Client: A lone histidine sits among alanines and threonines in this helical site on Wag31, a cell wall synthesis protein from Actinoplanes. What does a minibinder need to fit there?

The target sequence, possibly one domain of the protein, is: MSLTAAQVGSNAFREPAEGARGYNDVQVDAFLKEVADEMGRLEAENRDLAELCRLEAECAEAQERVERLRAELEKARSVDPSRLVEFAQQTADQHTAEANRVAADVLRRASTEAALLVSDAELRASTVVADARSVHAERIAGLVTKRRDALERIDALCREARERRESLISQLGDRLRGMDPKPANRSPR

The starting binder, 85 residues long, is: SRERRAALEAIVRALLRRAKRREARRIRRSVRRALALLLRAFRELGASEEQLEQVRQIWQRLLRQQLRNLERMAERDKQAVIRKD

Structure prediction before any mutation:
Amino acid sequence: MSLTAAQVGSNAFREPAEGARGYNDVQVDAFLKEVADEMGRLEAENRDLAELCRLEAECAEAQERVERLRAELEKARSVDPSRLVEFAQQTADQHTAEANRVAADVLRRASTEAALLVSDAELRASTVVADARSVHAERIAGLVTKRRDALERIDALCREARERRESLISQLGDRLRGMDPKPANRSPR
Amino acid sequence: SRERRAALEAIVRALLRRAKRREARRIRRSVRRALALLLRAFRELGASEEQLEQVRQIWQRLLRQQLRNLERMAERDKQAVIRKD
Repeated sequence: MSLTAAQVGSNAFREPAEGARGYNDVQVDAFLKEVADEMGRLEAENRDLAELCRLEAECAEAQERVERLRAELEKARSVDPSRLVEFAQQTADQHTAEANRVAADVLRRASTEAALLVSDAELRASTVVADARSVHAERIAGLVTKRRDALERIDALCREARERRESLISQLGDRLRGMDPKPANRSPR
Repeated sequence: SRERRAALEAIVRALLRRAKRREARRIRRSVRRALALLLRAFRELGASEEQLEQVRQIWQRLLRQQLRNLERMAERDKQAVIRKD
């Protein structure tokens, strides 16, 4: 099976080896986008041609039905004119039965096409939701990491502050011993 | 979601309407061709203008009936596809 426009476009967004990124990536992405656009145009043209072929086949079938009717009239070359209206009614009934069968088949095919398009749209929507959930999960994980880092930084600052407080207490104690030779044991009151 | 379901229903309605209109054109063309052949052949066989008008009326009623049948079938199929949730 040949590549589709969607497959080419998806490949254009897939990165080559990470170390080669940067050189001509813009030119390659632009070329692949042009290829995908041209494939999409050709696929649309192919669909239009297939529809034309289907319509031509339907016209050929209609022409064959007309020729069969003509042959029946030729076979009845001595048809009594008083019975022509009865023949026209019988032919109309046959045409009705055939038209009903053809119409039912055409509508059934359209219903199948509609159901397939709905199923494809639901699959693509599920993919978009899954991608969005993956991005959200990555964002949440990043927030968890940032929270942990912030808490560790807070803990480090608290340890530093505690060490500085203890150092200041020690320094004040040393100064008081050096400046006050013998403090009296005193209750202030 | 409600918006997604509504959009999908609109797509289903558009596709079935397109198929119905195309089939209606085919039916009109087929009936007109068959009627023209019958009228030409009946004139060659000596049918009166009154008989030709009767044939014309029969086939015009046929056309209206076939288009009504097509409309009914299209509505039935549309509801069957939309009803599948």

Consultant: That is the target's His95, which both binder helices reach. All the structures and outcomes here come from computation, and none has been checked by experiment. Each step alters the current lead, the best binder so far, and is judged against it.

Client: The first step combines Val12Met and Ser30Asn. Val12 rests against the target's Ala114, and Ser30 hydrogen-bonds to its His95. What happens?

Consultant: The pair is predicted to be damaging. No reliable bound arrangement emerges, so the new contacts are unknown. Either larger side chain might crowd the target helix, but their effects cannot be separated.

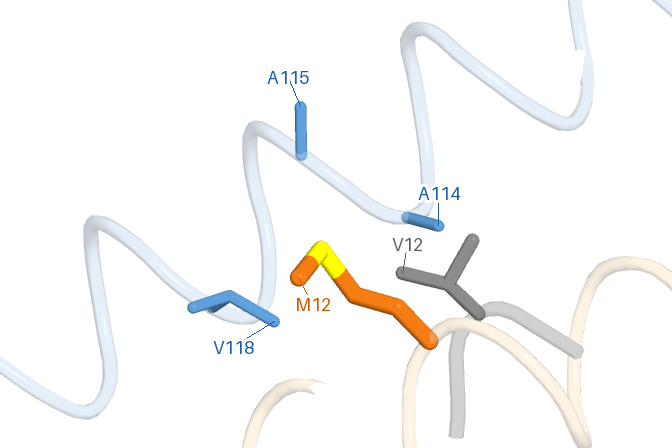
Val12Met is shown by the target's Ala114, Ala115 and Val118, with the old side chain gray, the new one orange and target residues blue. Throughout, dashed lines are the polar contacts of just the one model drawn; only those that persist from model to model count as bonds in the text.

Client: What about Leu15Lys? The leucine lies against the target's Ala114 and Leu117.

Consultant: It is predicted to be tolerated, and the starting design remains the current lead. Lysine still meets the target's Ala114 and forms a salt bridge with its Glu113, which may offset the lost Leu117 contact.

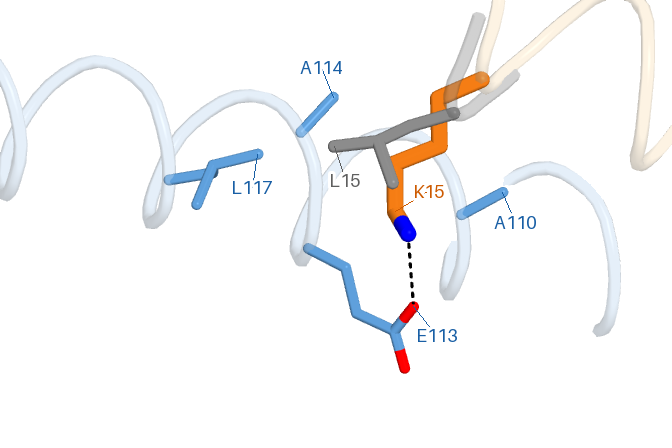
Leu15Lys appears beside the target's Ala110, Glu113, Ala114 and Leu117.

Client: Next come Ala19Thr and Phe42Asn. Ala19 only grazes the target's Val106, Leu107 and Ala110, while Phe42 nestles among its Leu84, Phe87 and Ala88.

Consultant: This variant is expected to be a weaker binder, and its placement is uncertain. Putting a small polar amide where a ring covered a hydrophobic patch is a plausible cause, though the threonine may contribute.

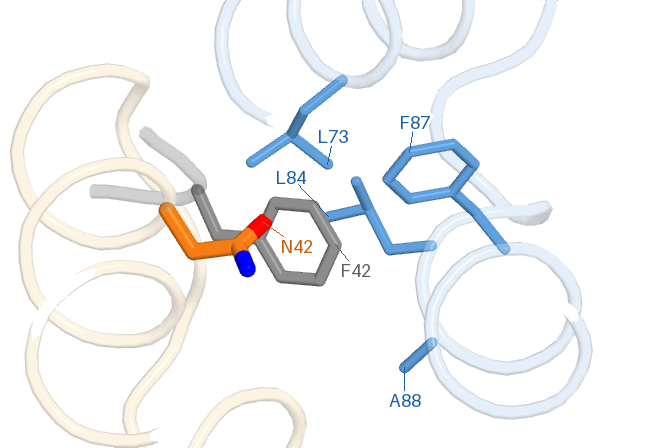
Phe42Asn is drawn with the target's Leu73, Leu84, Phe87 and Ala88.

Client: And Arg26Met with Gln54Phe? Arg26 touches the target's Val102 and lies near its similarly charged Arg65. Gln54 contacts the target's Val85.

Consultant: Together they are predicted to be damaging. There is no dependable model of the complex to explain why. Any relief of charge repulsion is apparently outweighed by a cost at one position or both.

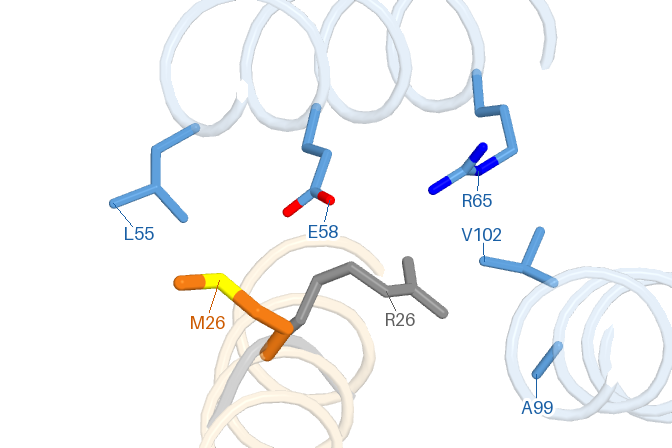
Arg26Met is laid onto the earlier design's pose, near the target's Glu58, Arg65 and Val102.

Client: How does Gln66Ser fare? The glutamine hydrogen-bonds to the target's His95 and leans on its Ala99.

Consultant: A weaker binder is expected, with no clear docking position. Serine can form hydrogen bonds too, but it is probably too short to span the gap that glutamine's amide reaches across.

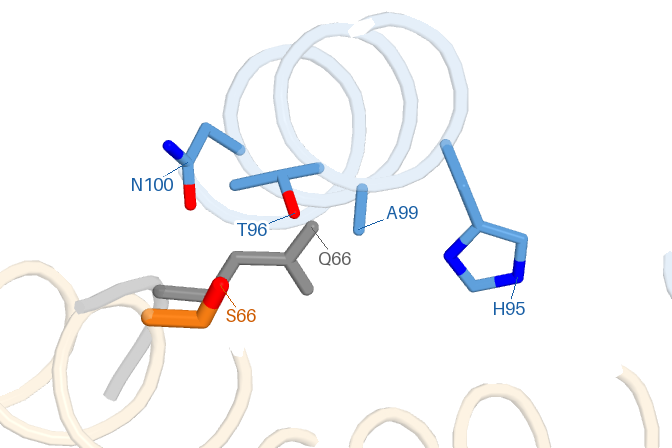
Gln66Ser is shown with the target's His95, Thr96, Ala99 and Asn100.

Client: Then there is Leu16Phe, where the leucine sits against the target's Ala110 and Ser111.

Consultant: That is predicted to be advantageous, and it becomes the current lead. Phenylalanine keeps both partners, whose small side chains likely leave a shallow surface that a ring covers well. Elsewhere, the binder's Gln66 gains a hydrogen bond to the target's Thr96, and Leu8 moves from the target's Val118 to Ala121. The binder's Leu62 and Leu70 lose touch with the target's His95 and Leu107, respectively.

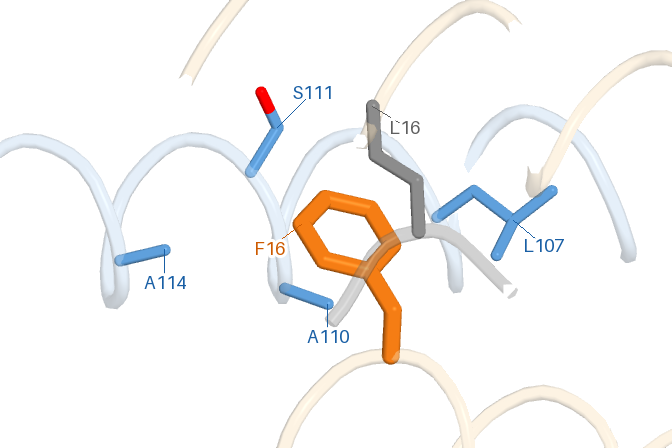
Leu16Phe appears with the target's Leu107, Ala110, Ser111 and Ala114.

Client: With Phe16 in place, what of Leu45Ser plus Gln66Ala? Leu45 contacts the target's Arg77, while Gln66 hydrogen-bonds to its His95 and Thr96 and touches its Ala99.

Consultant: The combination is predicted to be damaging. Both new side chains make only glancing contact, although the binder picks up contacts elsewhere with the target's Ala76, His95 and Val106. Losing the glutamine's hydrogen bonds is a likely cause, consistent with Gln66Ser, but Ser45 may share the blame.

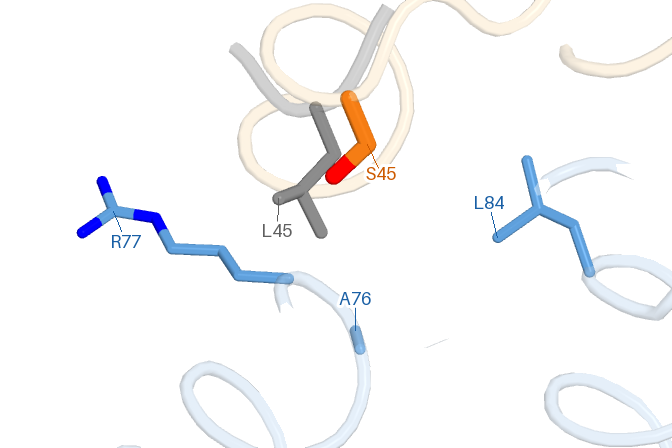
Leu45Ser is drawn near the target's Ala76, Arg77 and Leu84.

Client: What about Leu8Val with Ile11Tyr? Leu8 meets the target's Ala121, and Ile11 its Leu117.

Consultant: The result is expected to be a weaker binder. Val8 contacts the target's Val118 instead, and Tyr11 stays on its Leu117, while the binder's Gln66 fits less closely against the target's Thr96. These modest changes do not single out either substitution.

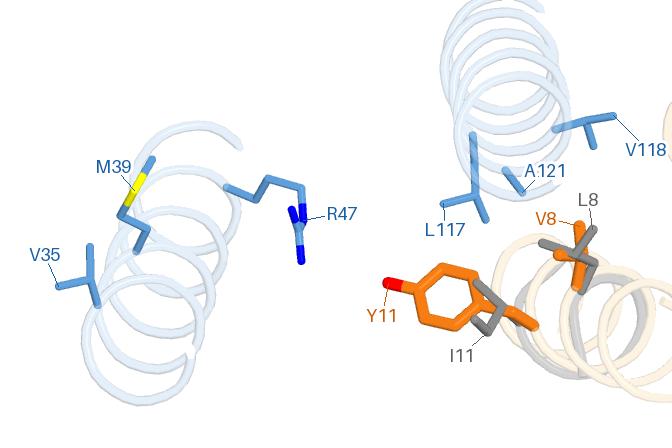
Ile11Tyr and Leu8Val are shown with target residues including Leu117, Val118 and Ala121.

Client: Suppose the binder's Leu45, which lies along the target's Arg77, changes alone, as Leu45Val.

Consultant: It is predicted to be tolerated, but is not carried forward. Valine touches the target's Glu74 instead, and the binder's Arg26 gains a salt bridge to the target's Glu58. A smaller aliphatic side chain seems adequate here.

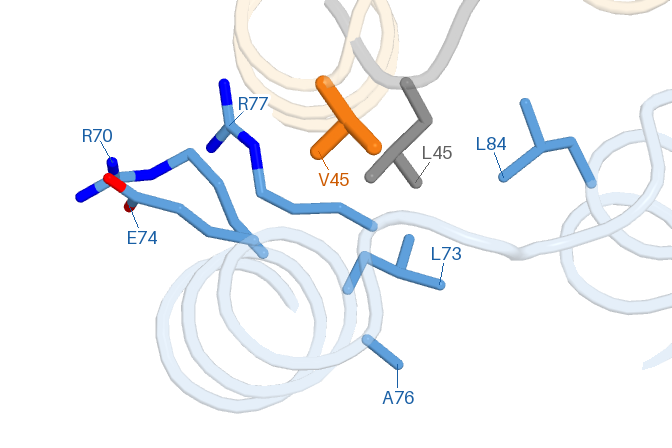
Leu45Val appears among the target's Leu73, Glu74, Arg77 and Leu84.

Client: And Leu45Phe, replacing that same leucine beside the target's Arg77?

Consultant: That one is predicted to be damaging. The ring contacts the target's Leu73 as well as Arg77, but the binder shifts position. Making room for its bulk may disturb the fit elsewhere, so an added contact need not help.

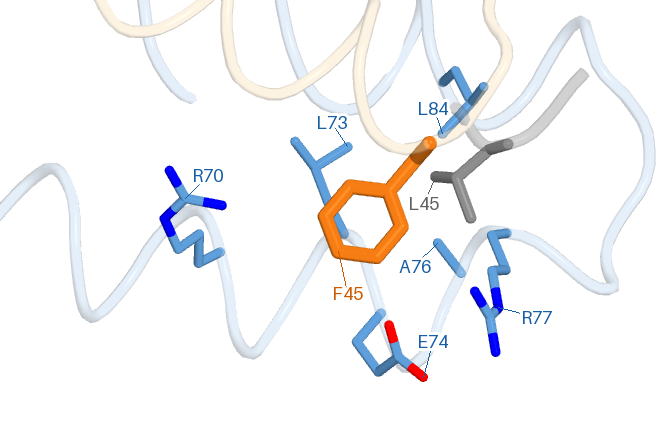
Leu45Phe is drawn with the target's Arg70, Leu73, Arg77 and Leu84.

Client: How about Gln54Tyr? The glutamine rests on the target's Val85.

Consultant: It is expected to give a weaker binder. Tyrosine keeps that contact, but the binder's Ile58 loses the target's Gln89, while Leu70 regains the target's Leu107. An aromatic ring may unsettle the neighboring helical turn, which would also fit the earlier pair containing Gln54Phe.

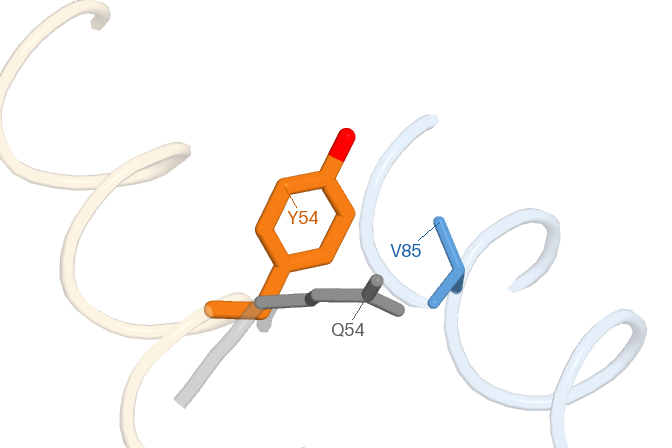
Gln54Tyr is shown beside the target's Val85.

Client: Arg29Asn replaces a binder residue with no consistent target contact. What follows?

Consultant: The prediction is essentially unchanged, and the current lead stays. Asparagine finds no lasting partner either, suggesting that this position contributes little to the interface.

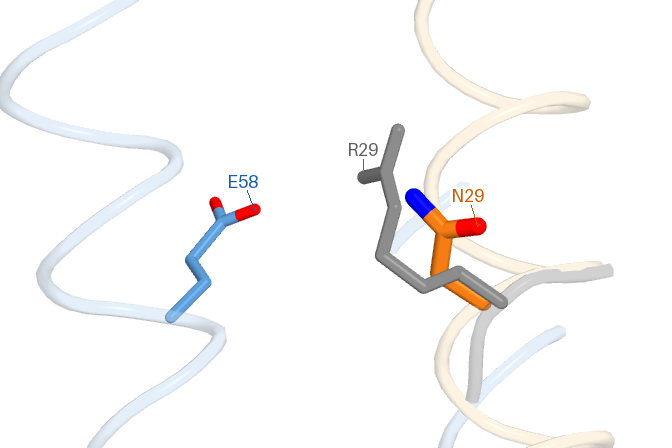
Arg29Asn appears with the target's Glu58.

Client: What does Trp59Tyr do? The tryptophan spreads across the target's Thr91, Ala92 and His95.

Consultant: It is predicted to be tolerated, though not adopted. Of those partners, tyrosine retains only Ala92. The binder's Gln66 loses its hydrogen bond to the target's Thr96, while Leu62 regains the target's His95, perhaps compensating for the smaller ring.

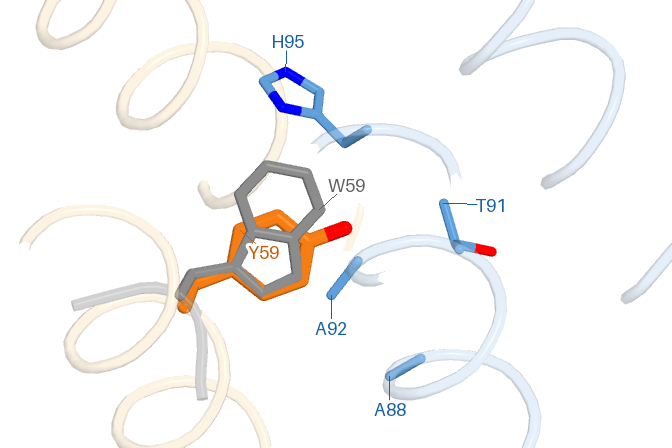
Trp59Tyr is drawn against the target's Ala88, Thr91, Ala92 and His95.

Client: And Leu15Val? In the current lead, this leucine contacts the target's Ala114.

Consultant: This is expected to be a stronger binder, and it takes over as the current lead. Valine meets the target's Ala110, Glu113 and Ala114. The binder's Phe16 now reaches the target's Leu107, and Leu8 trades the target's Ala121 for Val118 and Glu122, although the binder's Val81 loses the target's Ala114. A compact side chain may let the helices settle together more closely than leucine or lysine allows.

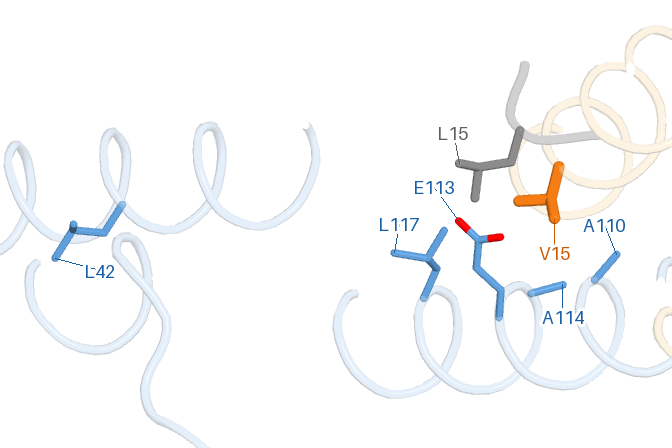
Leu15Val is shown among the target's Ala110, Glu113, Ala114 and Leu117.

Client: Next are Arg40Asp and Asp85Glu. Arg40 lies near the target's Arg70, another positive charge, and Asp85, at the binder's tail, just brushes the target's Val118.

Consultant: The pair is predicted to be tolerated, and neither is kept. Asp40 has no stable partner, while Glu85 contacts the target's Val118 but approaches its negative Glu122. Removing one repulsion and introducing another may roughly cancel out.

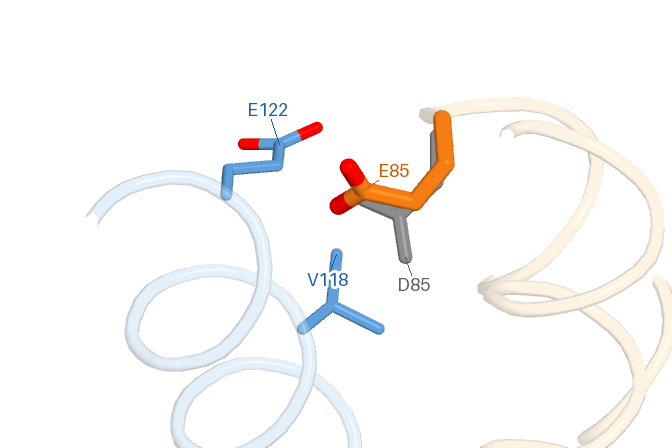
Asp85Glu appears near the target's Val118 and Glu122.

Client: What about Arg26Thr with Leu62Ala? Arg26 now lies against the target's Glu58, still near its Arg65, and Leu62 touches the target's Ala92.

Consultant: They are predicted to be advantageous, and both enter the current lead. Thr26 hydrogen-bonds to the target's Glu58, while Ala62 scarcely reaches its Ala92 and Thr96. The binder's Leu38, Ile58 and Gln66 gain close contacts with the target's Phe87, Ala88 and His95, respectively. Less repulsion and less bulk may both help, but neither substitution can be credited alone. Methionine also removed the charge at position 26, in a pair that fared worse, so removal is no guarantee.

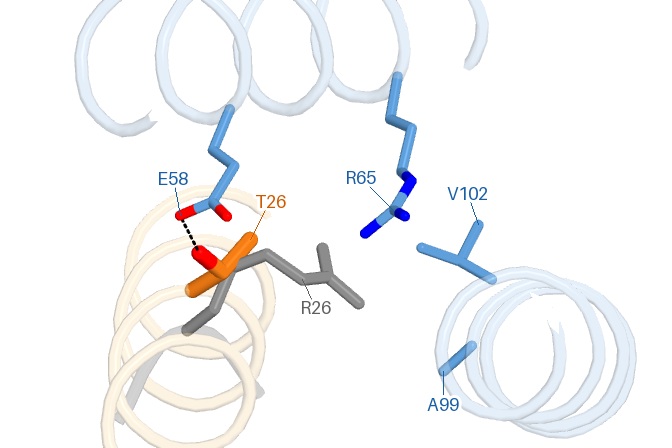
Arg26Thr is drawn with the target's Glu58, Arg65, Ala99 and Val102.

Client: How does Trp59Tyr fare in this background? Here tryptophan hydrogen-bonds to the backbone of the target's Ala88 and covers its Thr91, Ala92 and His95.

Consultant: Again it is predicted to be tolerated, and tryptophan stays. Tyrosine keeps only the target's Ala92, and the binder's Gln66 sits less snugly against the target's His95. The contacts do not explain why these losses cost so little.

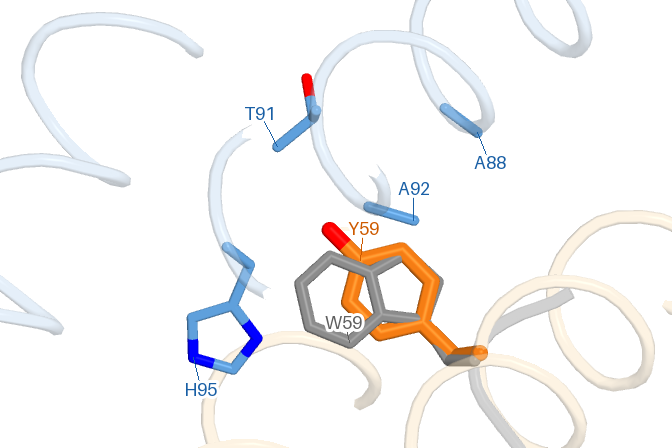
Trp59Tyr is shown with the target's Ala88, Thr91, Ala92 and His95.

Client: Which design comes out best overall?

Consultant: The one carrying Leu15Val, Leu16Phe, Arg26Thr and Leu62Ala. It is expected to be a far stronger binder than the start, and its interface is modelled with confidence.

Its sequence is: SRERRAALEAIVRAVFRRAKRREARTIRRSVRRALALLLRAFRELGASEEQLEQVRQIWQRALRQQLRNLERMAERDKQAVIRKD

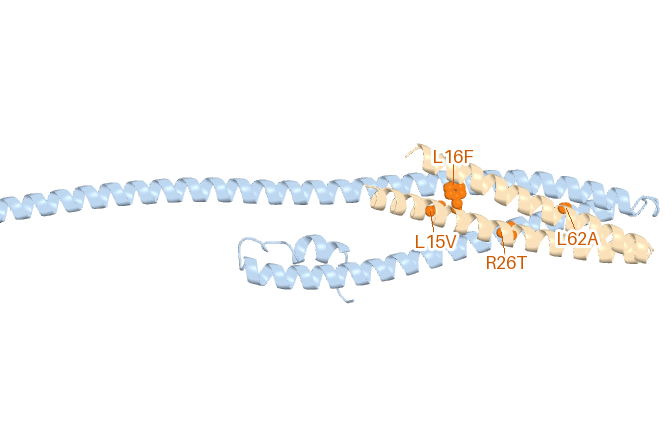
The whole final complex is shown with the target pale blue, the binder pale orange and the side chains that differ from the start as orange spheres.

Client: So what does this target want from a binder?

Consultant: The predictions favor a polar center flanked by well-fitted hydrophobic contacts. At the center, the binder's Gln66 has the reach to hydrogen-bond with the target's His95 and Thr96, supported by the binder's Ser30 and an aromatic residue at 59, either tryptophan or tyrosine.

On one flank, they favor compact Val15 and broad Phe16 on the binder, facing the small residues around the target's Ala110 and Ala114. On the other, the binder's Phe42 covers the target's Leu84, Phe87 and Ala88, with leucine or valine suiting binder position 45. A small, neutral hydrogen-bonding residue at binder position 26 and alanine at 62 are favored as a pair.

The predictions argue against shortening the binder's Gln66 or placing aromatic rings at its positions 45 and 54. Making its Phe42 polar, enlarging Val12 and Ser30, or combining Leu8Val with Ile11Tyr also looks unfavorable, though that evidence comes only from paired substitutions.